Biochemist: The target is the Thc operon regulatory protein from Cupriavidus oxalaticus: MSARTLQLGFRKSKNTTPMEYLRLLRLHGARADLQQARQGKGTVSAIALRHGFTHLSLFSREYRREFGELPSQTLRAASQDPQRG

The starting antibody Fv has heavy (HC) and light (LC) chains, each numbered sequentially: VH: QVQLVQSGAEVKKPGSSVKVSCKASGGTFSRVLISWVRQAPGQGLEWMGGIVPYIDLPNYAQKFQGRVTITADESTSTAYMELSSLRSEDTAVYYCARTDLSAVLRSGSFLGGFDIWGQGTTVTVSS VL: QSALTQPASVSASPGQSITISCTGTSSDIGRFNAVSWYQQHPGKAPKLLIFDVSKRPSGVSHRFSGSKSGNTASLTISGLQAEDEADYYCSSLSDTTLGVFGTGTKVTVL

Folding the sequences together gives this model.
Amino acid sequence: MSARTLQLGFRKSKNTTPMEYLRLLRLHGARADLQQARQGKGTVSAIALRHGFTHLSLFSREYRREFGELPSQTLRAASQDPQRG
Amino acid sequence: QVQLVQSGAEVKKPGSSVKVSCKASGGTFSRVLISWVRQAPGQGLEWMGGIVPYIDLPNYAQKFQGRVTITADESTSTAYMELSSLRSEDTAVYYCARTDLSAVLRSGSFLGGFDIWGQGTTVTVSS
Amino acid sequence: QSALTQPASVSASPGQSITISCTGTSSDIGRFNAVSWYQQHPGKAPKLLIFDVSKRPSGVSHRFSGSKSGNTASLTISGLQAEDEADYYCSSLSDTTLGVFGTGTKVTVL
Repeated sequence: MSARTLQLGFRKSKNTTPMEYLRLLRLHGARADLQQARQGKGTVSAIALRHGFTHLSLFSREYRREFGELPSQTLRAASQDPQRG
Repeated sequence: QVQLVQSGAEVKKPGSSVKVSCKASGGTFSRVLISWVRQAPGQGLEWMGGIVPYIDLPNYAQKFQGRVTITADESTSTAYMELSSLRSEDTAVYYCARTDLSAVLRSGSFLGGFDIWGQGTTVTVSS
Repeated sequence: QSALTQPASVSASPGQSITISCTGTSSDIGRFNAVSWYQQHPGKAPKLLIFDVSKRPSGVSHRFSGSKSGNTASLTISGLQAEDEADYYCSSLSDTTLGVFGTGTKVTVL
């Protein structure tokens, strides 16, 4: 992959502020926790709160925008994966 | 325990490019910011850009936008900085530095400092 | 993004205290509690002294302290010693970048 191709792939990031970067860090941290968690009552809300998200519906919309699925869908898929033990 | 080990010194001609590597030993790229900071002879520290590898999204200082490319390879715990269209004023020591992001920021929390630095890579640009 | 402004040099005698200022704007120091300070001896990589305005990493002497007020951060070195002779840099987040450094301050122990 050429350096020009990599530069074109990063064009969207020129508008990313440090506050948006920190939000992305929190979303990716929440996803990692969801991928390791077991399904249970309040698991999505507990993980969202751990990563500083106080409004669950807003978290879910932002999560879906970033990852293409809801947090509950990530949790359900992770809990059903027999390869994770 | 964690160390950042950089590639060796480079001598380059104007108009060429340089790519400096920064390998984390004794740890991984889990939840870190890797920044690139340069220092020309007799001059101060200058932040060039950085990357959080697992997001794979760099942030660049405006001065270097378009000339610098920062990448990371999580499988080898190595970050790279490539600077193109080199000029004599790019002669400097280039450092990589780490910020530990393990304590994810909450309300009132902010990014920590550059707690681990590589040894530096001298790049000399001359005819 | 402009560098944060520091005095070019500061000097004092052993045992005295000095304060190094680091002045930014409402878009960096004034907005974020993310100021860090670094010590650099000649030919060496910088060493972290203070992060998050006023926190000291393990192993850094209590003689180093940090604070901020408005758009200005400060590093205080109390009980100045010969080995404190070095260059000192502040750093912060800004609205646009994950890092910006100050212009640097040379500390001379008289």

Structural biologist: All structures and binding outcomes here are computed predictions, not measurements.

Biochemist: What happens with HC P58Y + LC T97S?

Structural biologist: The design scores above the start, and both replacements are kept. HC P58 only grazes target Y21. In a shifted pose, the tyrosine lies against target loop residues S13, K14 and N15, with backbone-to-backbone hydrogen bonds to K14 and T16. HC D56 also gains one to target K14. Either residue at LC 97 just brushes target P18. Contacts point to the tyrosine, but this pair cannot separate the effects.

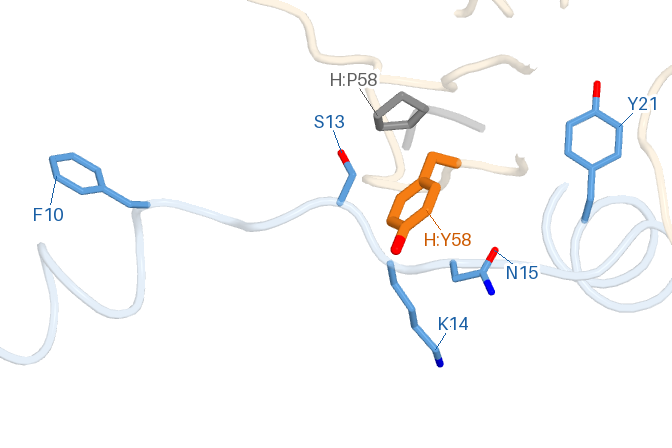
HC P58Y is shown with the old side chain gray, the new one orange, and target F10, S13, K14, N15 and Y21 blue. The close-ups each come from a single predicted structure, whose polar contacts are dashed; the description keeps to bonds found in a majority of the models.

Biochemist: Building on that, what about HC S102V?

Structural biologist: It is predicted to weaken binding. Neither residue touches the target consistently, so the contacts leave this unexplained.

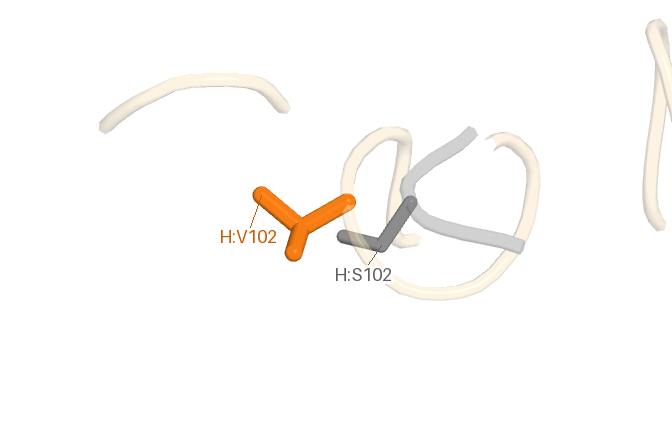
HC S102V is shown with no target residue close enough to draw.

Biochemist: And HC I55E + HC L57M?

Structural biologist: That scores far below the best design so far. Beforehand, HC I55 rests against target H28, and HC L57 against target T16 and L24. The variant cannot be placed reliably. Charge at a hydrophobic contact may be costly, but either replacement could be responsible.

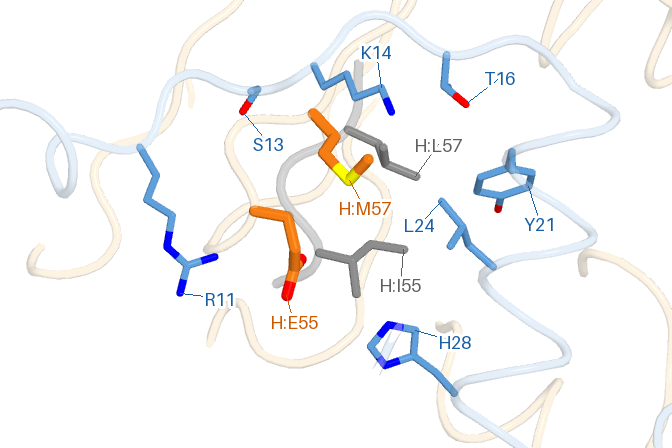
HC I55E + HC L57M is overlaid on the earlier pose, near target T16, Y21, L24 and H28.

Biochemist: How does HC Y58R + LC L98K fare?

Structural biologist: It is predicted to be strongly deleterious, and its pose is uncertain. It replaces both the tyrosine lining the target loop and the leucine against target P18 and Y21. Those rings plausibly suit leucine better than charged lysine, though neither replacement is isolated.

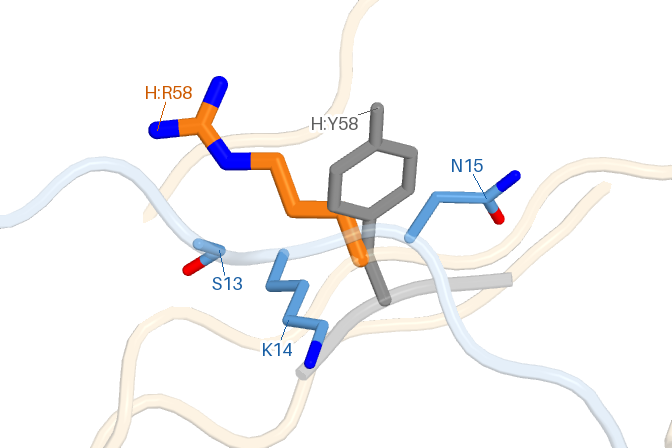
HC Y58R is overlaid on the earlier pose beside target S13, K14 and N15.

Biochemist: What does HC Y54G do?

Structural biologist: Predicted binding weakens. The tyrosine only skims target H28, and glycine makes no lasting contact. With so little contact lost, glycine's flexibility may be unsettling the binder's CDR-H2 loop.

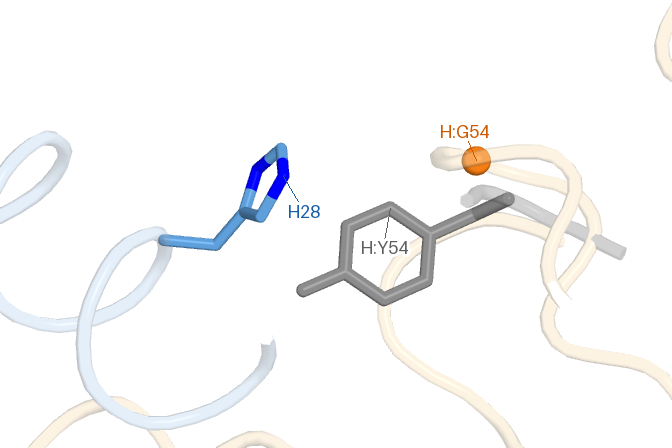
HC Y54G appears with target H28.

Biochemist: What about HC L101Y?

Structural biologist: It scores below the best design so far. Tyrosine keeps leucine's contact with target L25 and adds R26, but the pose shifts, breaking backbone bonds from HC D56 to target K14 and HC Y58 to target T16. The bulkier ring seems to gain helix contact at the loop's expense.

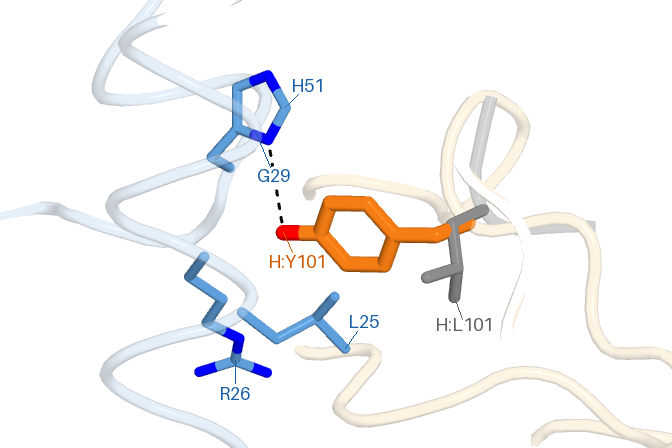
HC L101Y is shown in the new pose, old binder overlaid, with target L25, R26, G29 and H51.

Biochemist: And HC L57I?

Structural biologist: This is predicted to strengthen binding and is carried forward. Isoleucine retains leucine's contacts with target T16 and L24 and adds Y21, while HC Y54 settles against target H28. Branching nearer the backbone may fit better where the target's loop meets its helix.

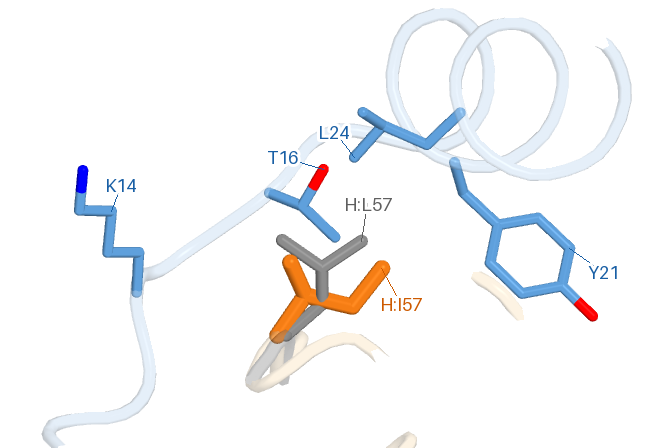
HC L57I appears among target K14, T16, Y21 and L24.

Biochemist: What comes of LC L93F?

Structural biologist: It is predicted to be beneficial and joins the best design so far. Leucine contacts target L22, whereas phenylalanine spans Y21 and L22, probably covering this hydrophobic patch more fully. LC F32 also gains target P18, although HC I55 loses target L24.

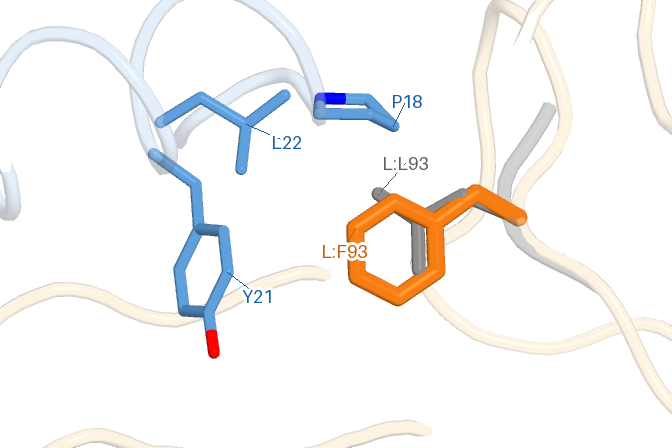
LC L93F is drawn with target P18, Y21 and L22.

Biochemist: How about HC Y58A?

Structural biologist: The design scores below the best so far. Alanine only brushes target N15 and Y21, the pose moves, and the backbone pairing with target K14 and T16 disappears. Alanine's backbone could form those bonds, so the tyrosine ring probably helps hold them in register.

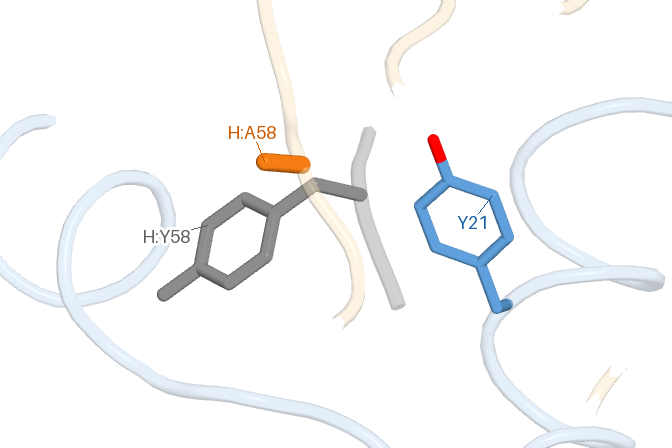
HC Y58A is shown in the new pose, old binder overlaid, with target Y21.

Biochemist: And HC Y58L + LC L98Y?

Structural biologist: Together they are predicted to weaken binding greatly. LC Y98 keeps the contacts with target P18 and Y21 and adds a hydrogen bond to T16. However, HC L58 scarcely reaches target K14, and HC 56 and 58 lose their backbone pairing. That loss is a plausible cause, though LC Y98 may contribute.

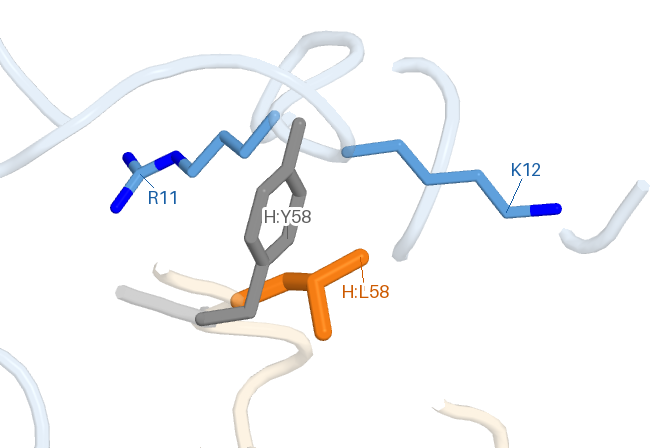
HC Y58L is shown in the new pose, old binder overlaid, with target R11 and K12.

Biochemist: What does HC L33F change?

Structural biologist: It is predicted to be neutral and is not kept. Both residues merely graze target Y21, so the ring apparently adds little.

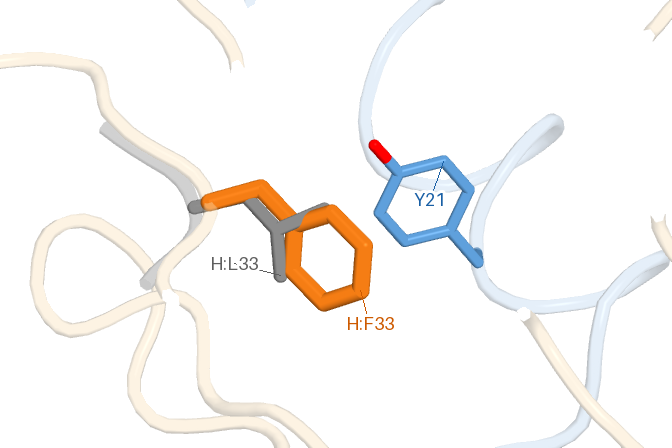
HC L33F appears beside target Y21.

Biochemist: What about LC F93L + LC S94A?

Structural biologist: The pair is predicted to be deleterious. LC L93 touches target P18 and L22 but gives up Y21, while LC 94 stays marginal to target P18. This fits phenylalanine's earlier advantage, without excluding an effect of alanine.

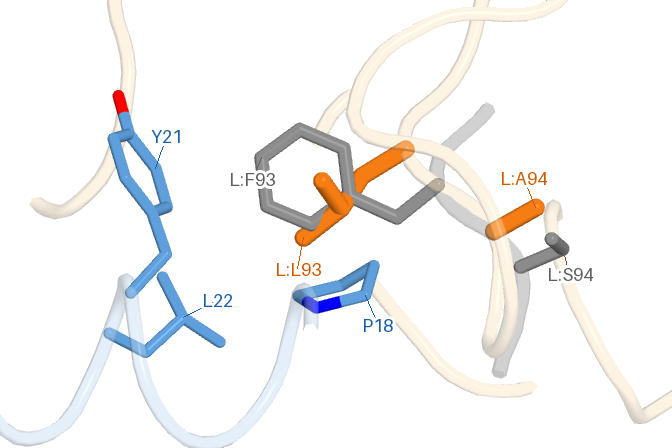
LC F93L + LC S94A is drawn with target P18, Y21 and L22.

Biochemist: And HC Y58P?

Structural biologist: It scores far below the best design so far. The pose shifts, and proline meets target K12 instead of lining S13 to N15. The backbone bonds to target K14 and T16 vanish. Proline lacks both an aromatic ring and a backbone NH, which may explain a larger penalty than alanine's.

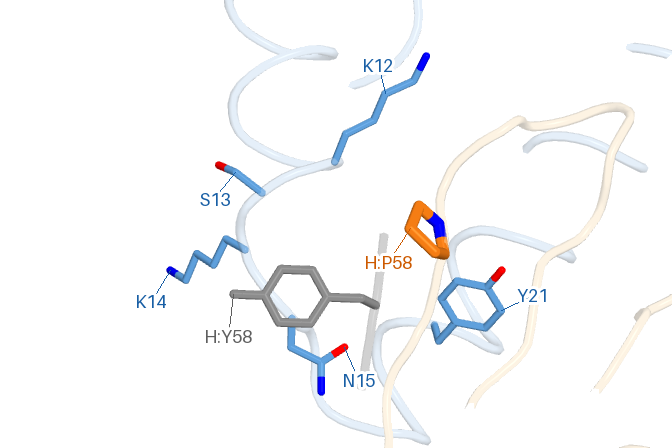
HC Y58P appears with target K12, S13, K14, N15 and Y21.

Biochemist: How does HC D56R fare?

Structural biologist: It scores about level with the best design so far. Aspartate's salt bridge to target R11 gives way to arginine lying against R11 and S13, despite the like charges. The backbone bond to target K14 survives and may matter more than charge.

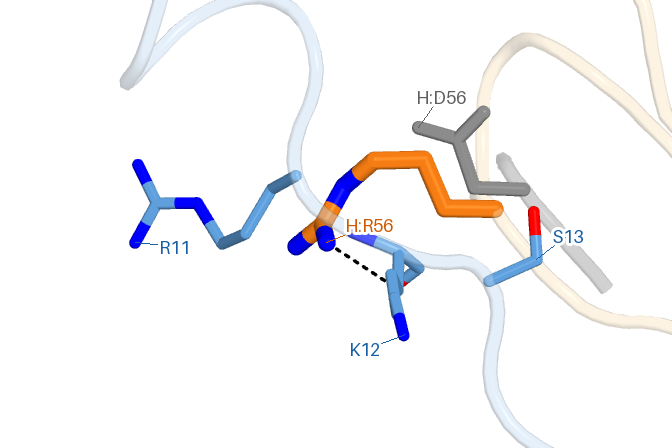
HC D56R is shown near target R11, K12 and S13.

Biochemist: And HC D56S?

Structural biologist: It is also predicted to be neutral, so aspartate stays. Serine loses the salt bridge but keeps the backbone bond to target K14, again suggesting that the bridge is dispensable.

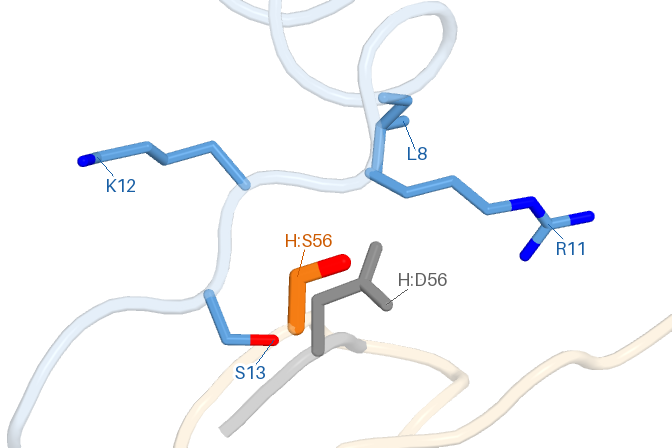
HC D56S is shown near target L8, R11, K12 and S13.

Biochemist: What happens with HC N59S?

Structural biologist: Predicted binding hardly changes, and asparagine remains. Both polar side chains hydrogen-bond to the backbone of target T16, and gains and losses elsewhere appear to balance.

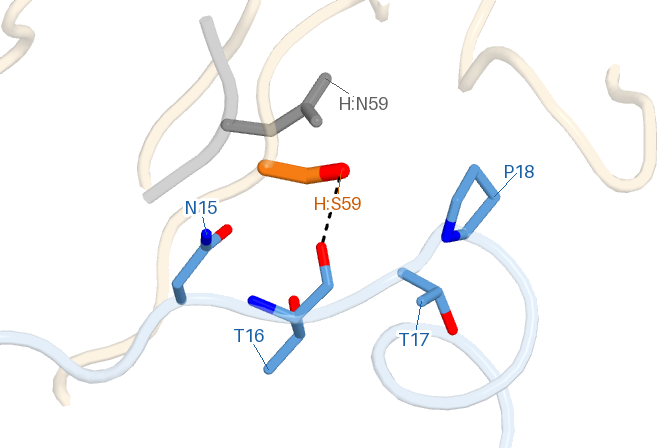
HC N59S is drawn with target N15, T16, T17 and P18.

Biochemist: What about HC Y54F?

Structural biologist: It is predicted to be neutral and is not adopted. Tyrosine skims target R11 and H28, and phenylalanine skims L25. Given the glycine result, a substantial side chain seems useful here, but the hydroxyl optional.

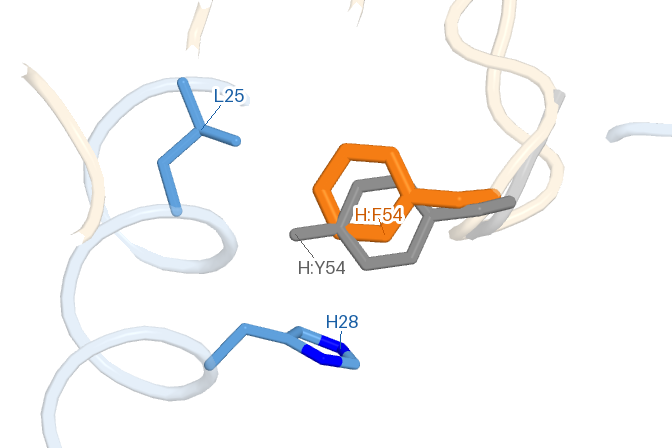
HC Y54F appears beside target L25 and H28.

Biochemist: And LC F93M?

Structural biologist: It scores about the same as the best design so far, so phenylalanine stays. Methionine retains target Y21 and L22 and adds P18, which LC F32 releases. Reaching Y21, which leucine misses, may count for more than aromaticity.

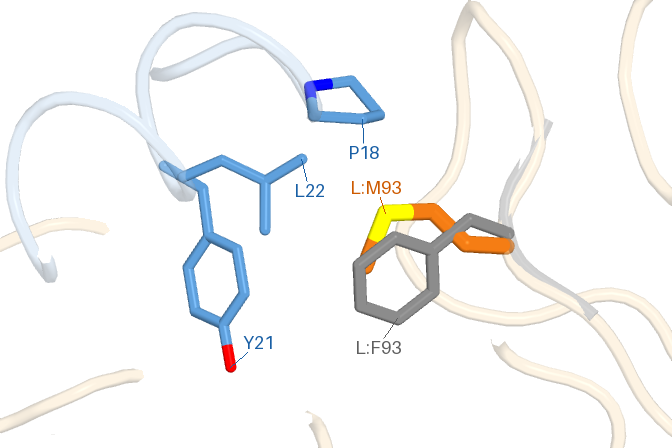
LC F93M is shown with target P18, Y21 and L22.

Biochemist: Which design is best overall?

Structural biologist: The one carrying HC L57I + HC P58Y + LC L93F + LC T97S. It scores far above the start, with moderate confidence in its predicted interface: VH: QVQLVQSGAEVKKPGSSVKVSCKASGGTFSRVLISWVRQAPGQGLEWMGGIVPYIDIYNYAQKFQGRVTITADESTSTAYMELSSLRSEDTAVYYCARTDLSAVLRSGSFLGGFDIWGQGTTVTVSS VL: QSALTQPASVSASPGQSITISCTGTSSDIGRFNAVSWYQQHPGKAPKLLIFDVSKRPSGVSHRFSGSKSGNTASLTISGLQAEDEADYYCSSFSDTSLGVFGTGTKVTVL

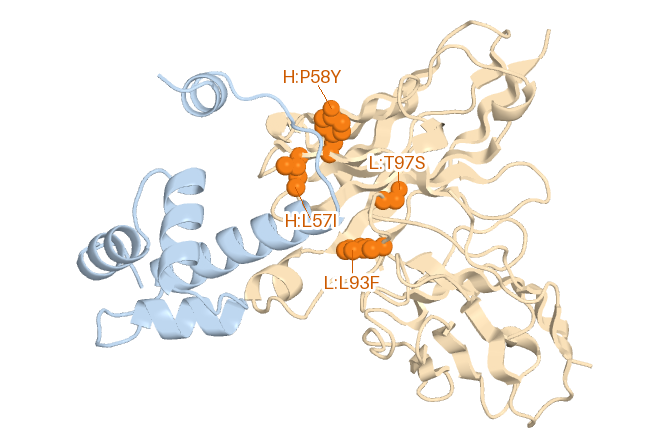
The final complex shows the target pale blue, the binder pale orange, and side chains that differ from the start as orange spheres.

Biochemist: What does this target want from a binder?

Structural biologist: The predictions favor backbone pairing between HC 56 and 58 and the target loop at K14 and T16, supported by tyrosine at HC 58. They also favor hydrophobic cover around target Y21, with isoleucine at HC 57 and phenylalanine or methionine at LC 93. Around these, LC L98 covers target P18 and Y21, HC L101 meets target L25, and HC I55 meets target H28. HC 56 tolerates different charges, HC 59 either small polar residue tried, and HC 54 tyrosine or phenylalanine.

They disfavor proline or alanine at HC 58, glycine at HC 54, tyrosine at HC 101 and valine at HC 102. Charged residues at HC 55, HC 58 and LC 98 also look risky, though that evidence comes only from paired replacements.